Student: The target is a DUF6924 domain-containing protein from Actinocatenispora, possibly just one domain of it: MPQPLPATEAALLVRTGFADDARWESILTDVFEPEEDSGLGMQAGVHPLSDPQYAGCTLAEVLALVPAAYPHTFLFVVDDVALREFRHPLLVVDLRPPERGRRFRCVPEAVRTIEANLFTDNLGFDELAASADADGVYRDY

The starting design is a 63-residue minibinder: MTKVEIEYFLINFFSKAKLLKKYFREGNPKKYKVFDEAVELAKLLFPESLEEVVRMLEYVKNH

How does it sit?

Tutor: Its first helix makes the contacts. Binder E7, Y8, L10 and I11 gather around target L40, M42 and the helix bearing A116. Binder N12, S15, K16 and L19 meet the target around N122 and L123, while K18 and K22 reach toward target S131. Every structure and binding effect here is computed, not measured.

Student: How would you categorise I to Y at position 11?

Tutor: Strongly affinity-reducing, by prediction. Binder I11 nestles against target L40, M42, R112, T113 and A116. With tyrosine, no reliable pose emerges, perhaps because the ring is too bulky.

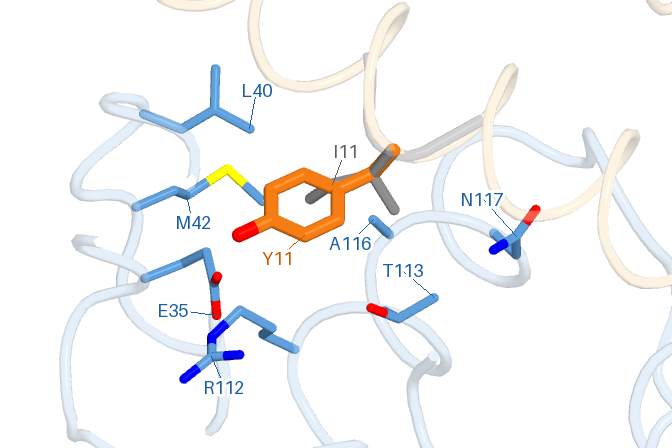
I to Y at position 11 near target M42, T113 and A116, with the old side chain gray, the new one orange and target residues blue. These views use one predicted model apiece and draw its polar contacts as dashes; a bond that most other predictions lack is treated as absent in the text.

Student: Is S to I at position 15 worse than the reference, our best design so far?

Tutor: Yes, it is predicted to be much worse. The serine hydrogen-bonds to target N117 and touches L123. Isoleucine is larger and cannot make that bond, which may explain the uncertain placement of this variant.

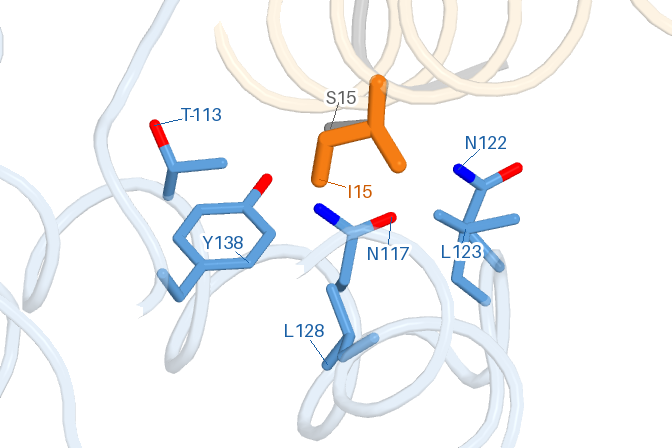
S to I at position 15, overlaid on the reference pose near target N117 and L123.

Student: Does N to E at position 12 disrupt association?

Tutor: Yes, modelled association weakens. Both residues hydrogen-bond to target T120 and, through the backbone, to N122, so the contacts don't explain it. The added charge or length may be unwelcome.

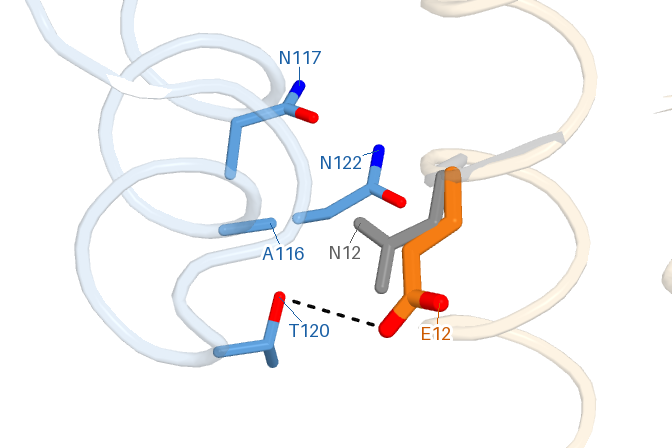
N to E at position 12 beside target T120 and N122.

Student: Is Y to H at position 8 a help, a hindrance or neither?

Tutor: A major predicted hindrance. Binder Y8 lies against target M42, A116, F119 and T120 and hydrogen-bonds to E115. Histidine gives no dependable pose; its smaller ring probably cannot both cover that patch and reach E115.

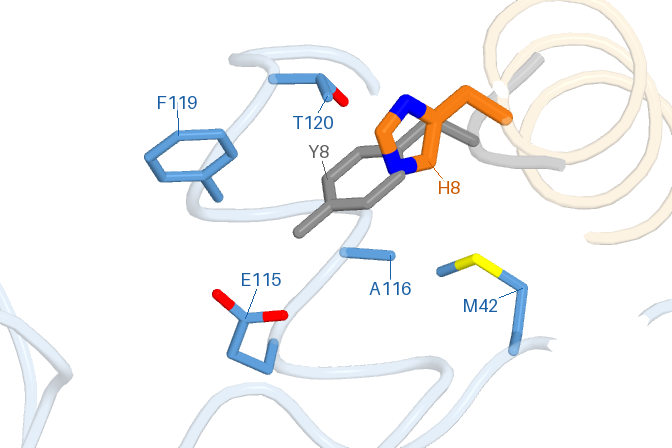
Y to H at position 8 near target M42, E115 and F119.

Student: Which binds more strongly, Y to K at position 8 or the reference?

Tutor: The reference, by a wide computed margin. Lysine might seem a partner for target E115, but the binder finds no settled position. The largely nonpolar patch likely needs tyrosine's broad ring.

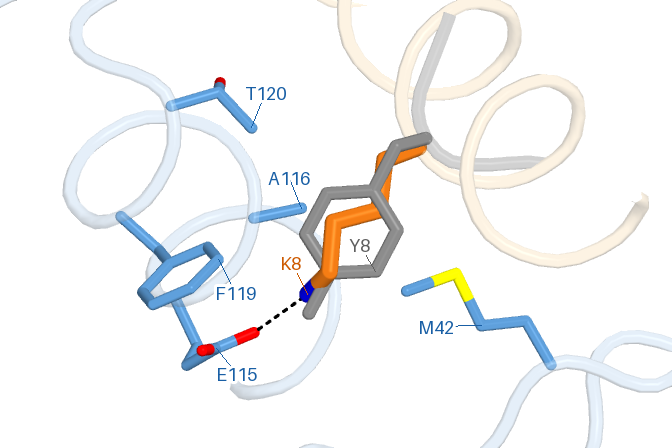
Y to K at position 8 near target E115, A116 and F119.

Student: Where does L to Y at position 19 fall?

Tutor: It is expected to reduce affinity sharply. The leucine rests on target L123 and E127, whereas the variant cannot be placed reliably. A rigid aromatic ring may fit poorly there.

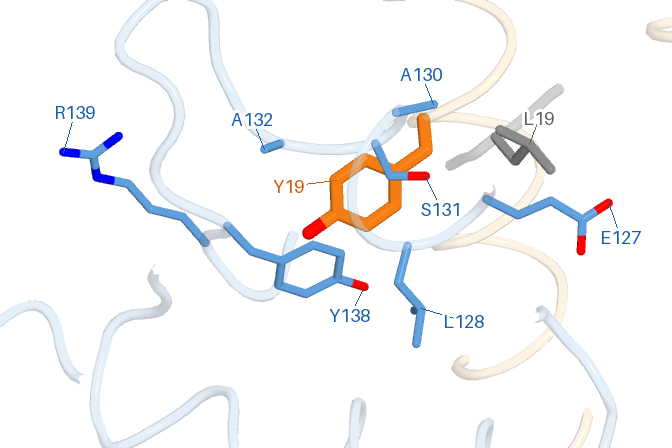
L to Y at position 19, overlaid on the reference pose near target E127, A130 and S131.

Student: Does I to D at position 11 bind worse than the reference?

Tutor: Yes, far worse in the prediction, with no trustworthy pose. Aspartate would put a charge where isoleucine covers target M42 and A116, and burying a charge is costly.

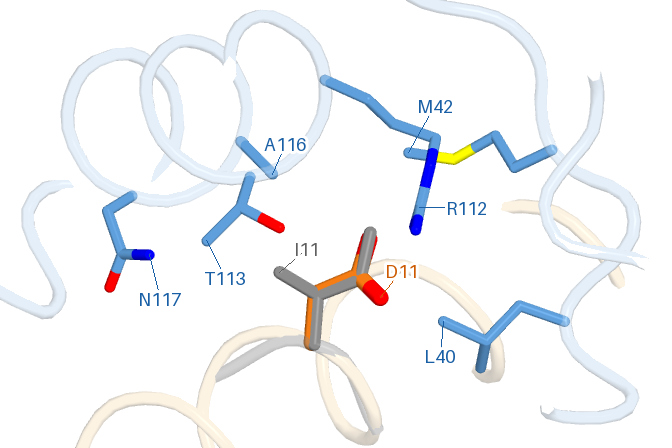
D replacing I at position 11, overlaid on the reference pose near target M42, R112 and A116.

Student: Does Y to D at position 32 disrupt association?

Tutor: No, association is predicted to improve. The position lies in the binder's second helix, and neither residue touches the target consistently, so contacts offer no explanation. This variant becomes the reference.

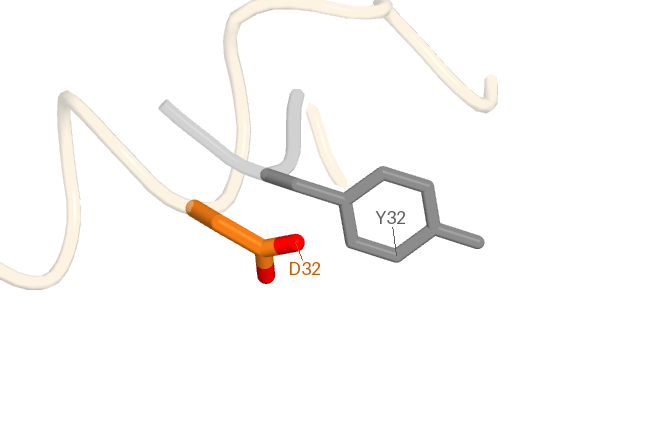
Y to D at position 32, with no target residue close enough to draw.

Student: What is your verdict on S to D at position 15?

Tutor: A large hindrance, as modelled. Aspartate keeps the hydrogen bond to target N117 and the contact with L123, and presses against N117 too, but binder K18 loses its bond to the target's R139 backbone. Taken with isoleucine, this suggests the site needs something small and neutral.

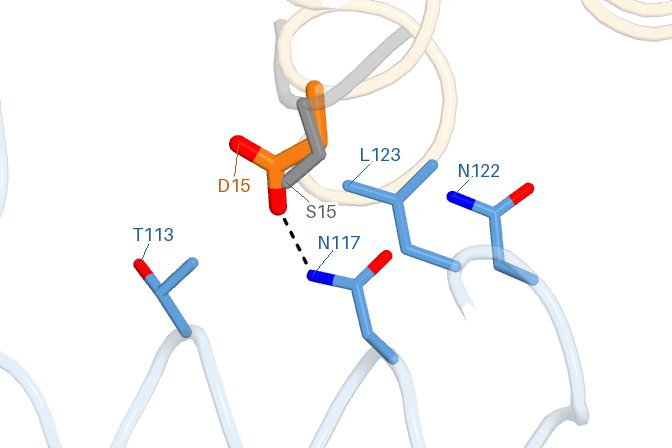
S to D at position 15 beside target N117 and L123.

Student: How does K to R at position 22 rank against the reference?

Tutor: The reference is predicted to bind much more strongly. Lysine touches target A130 and S131. Arginine stays on A130 and hydrogen-bonds to its backbone but leaves S131. That trade hardly explains so large a drop.

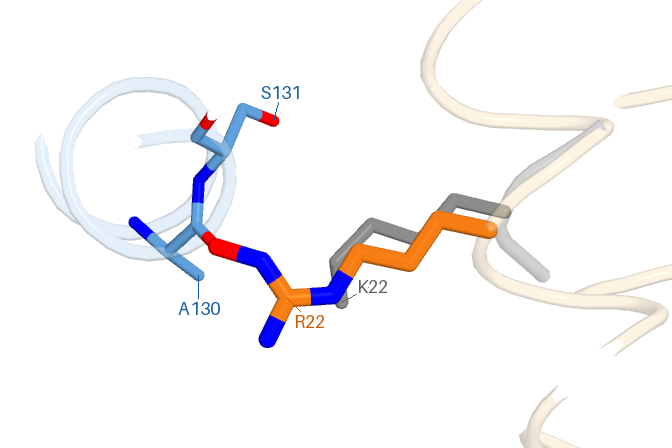
K to R at position 22 beside target A130 and S131.

Student: Which category fits E to D at position 37?

Tutor: Heavily affinity-reducing, in the computation, and the pose becomes doubtful. Binder E37, in the second helix, has no lasting target contact to lose. Aspartate generally favors helices less, so the binder's fold might suffer.

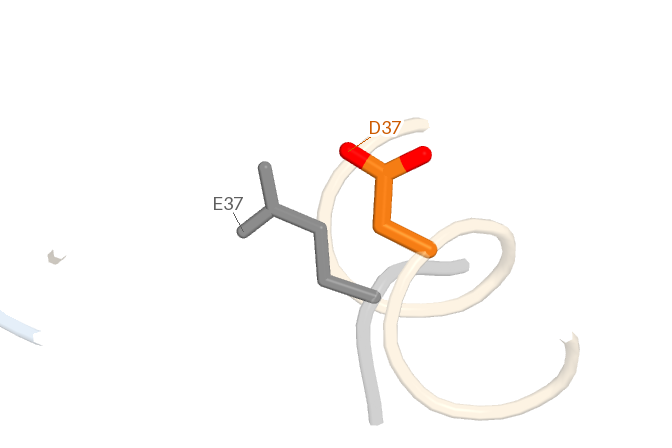
E to D at position 37, overlaid on the reference pose, with no target residue close enough to draw.

Student: Is Y to A at position 8 worse than the reference?

Tutor: Yes, predicted binding is far weaker, with no convincing pose. Alanine removes both the ring covering target M42 and F119 and the hydroxyl that bonds to E115.

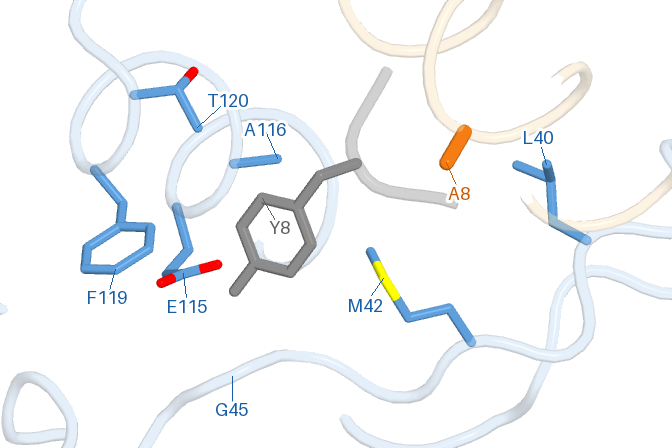
Y to A at position 8, overlaid on the reference pose near target M42, E115 and F119.

Student: Does N to K at position 12 disrupt association?

Tutor: Yes, severely, according to the prediction. Lysine keeps the backbone bond to target N122 but only touches T120, without the hydrogen bond. Binder Y8 loses its E115 bond and F119 contact, and binder K16 slips off N122. New contacts from binder E7 to target G41 and binder K18 to target S131 apparently don't compensate.

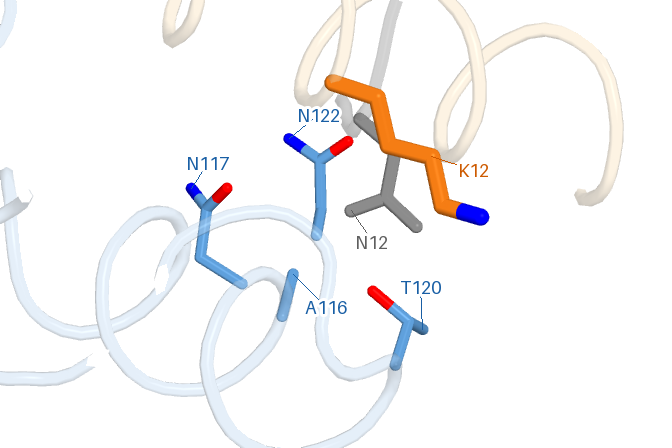
N to K at position 12 beside target T120 and N122.

Student: Does I to K at position 11 help or hinder?

Tutor: It is expected to hinder greatly, and no clear pose forms. Lysine would bring positive charge near target R112. With tyrosine and aspartate also faring badly, the site seems to favor a compact hydrocarbon.

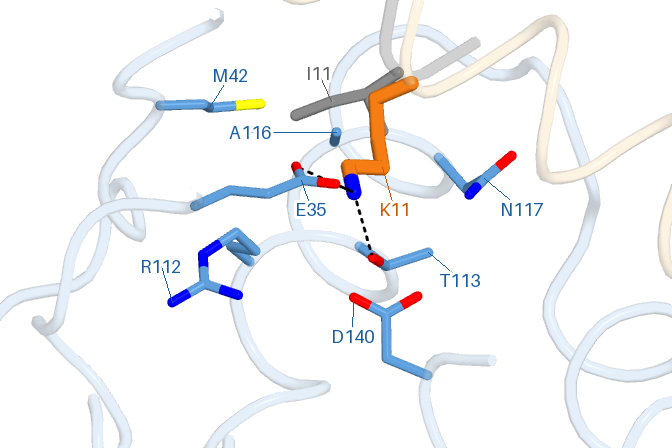
I to K at position 11 near target M42, R112 and A116.

Student: Which is stronger, the reference or V in place of K at position 16?

Tutor: The reference, by far, as computed. Binder K16 lies along target N122 and L123 and hydrogen-bonds to the N122 backbone. Valine leaves the pose unresolved, plausibly because it lacks that reach and amino group.

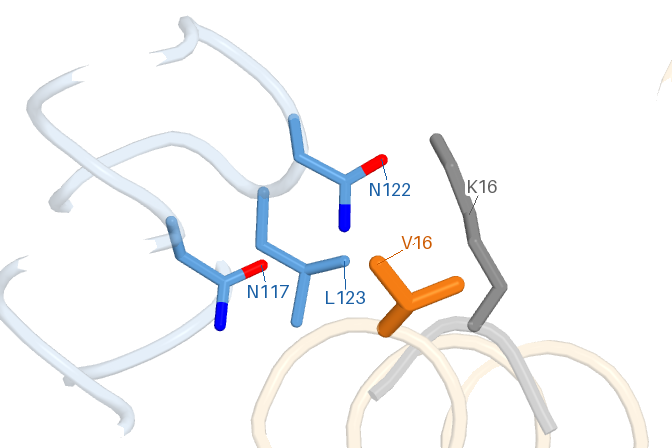
K to V at position 16, overlaid on the reference pose near target N122 and L123.

Student: How do you classify F to I at position 14?

Tutor: Affinity-enhancing, by prediction. Neither residue holds a contact with the target, though both sit in the binding helix. Binder K18, however, trades its bond to the target's R139 backbone for one to the Y141 backbone and a salt bridge with D140. That may account for the gain. This variant, which also carries D32, becomes the reference.

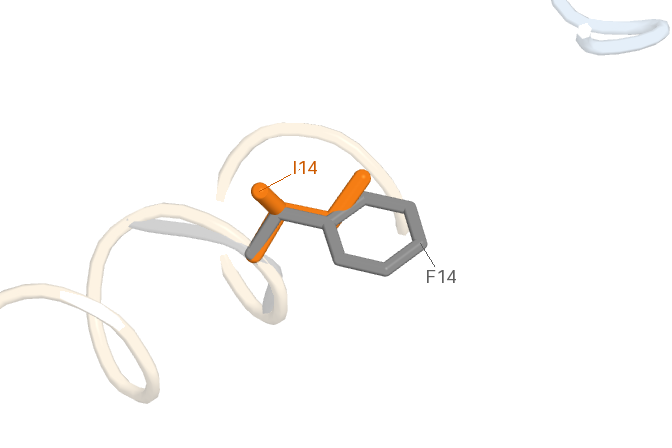
F to I at position 14, with no target residue close enough to draw.

Student: On this reference, is N to E at position 12 worse?

Tutor: Yes, and the predicted loss is now large. Glutamate keeps the backbone bond to target N122 and still touches T120, but no longer hydrogen-bonds to it. Since glutamate lost earlier even with that bond, asparagine's shorter, neutral side chain probably matters too.

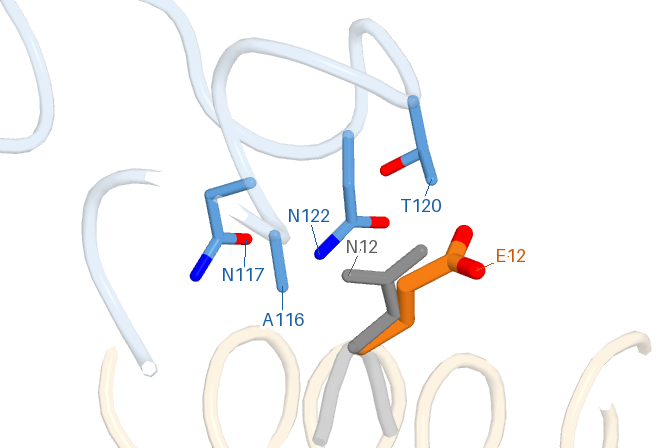
N to E at position 12 near target N117, T120 and N122.

Student: Does Y to F at position 8 disrupt association?

Tutor: Yes, modelled association suffers greatly. Phenylalanine still covers target M42, A116, F119 and T120 but loses all contact with E115. Only the hydroxyl is removed, so its hydrogen bond appears important.

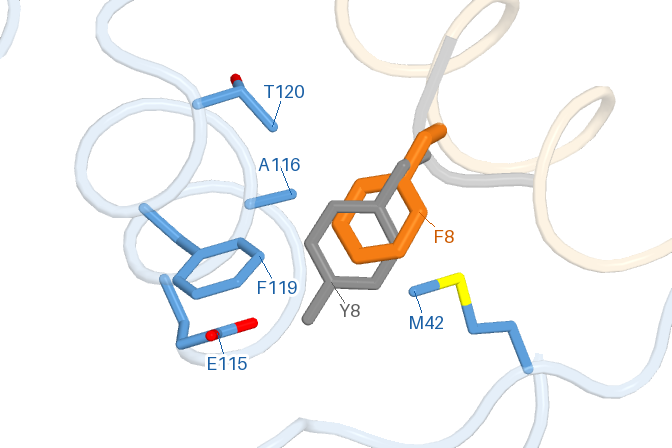
Y to F at position 8 near target M42, E115 and F119.

Student: Which design is best overall?

Tutor: The one combining Y to D at position 32 with F to I at position 14. It has a confidently modelled interface and is predicted to bind far better than the start: MTKVEIEYFLINFISKAKLLKKYFREGNPKKDKVFDEAVELAKLLFPESLEEVVRMLEYVKNH

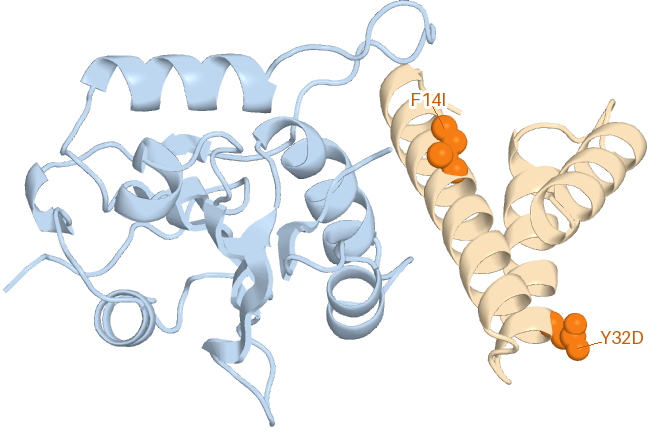
The whole final complex, with the target pale blue, the binder pale orange and the changed side chains at positions 14 and 32 as orange spheres.

Student: So what does this target want from a binder?

Tutor: The predictions favor a helix with tyrosine at position 8, its ring on target M42 and F119 and its hydroxyl on E115, and a compact hydrophobic residue at 11 against M42 and A116. They favor neutral hydrogen bonders next: asparagine at 12 for target T120 and serine at 15 for N117. Further along, they prefer lysine at 16 for the target's N122 backbone, lysine at 18 for D140 and Y141, leucine at 19 for L123, and lysine over arginine at 22.

They disfavor charge at binder positions 8, 11, 12 and 15, and extra bulk at 11, 15 and 19. Both predicted gains come from replacing aromatic residues that lack steady target contact, but the loss at position 37 warns that even a conservative swap away from the interface can be costly.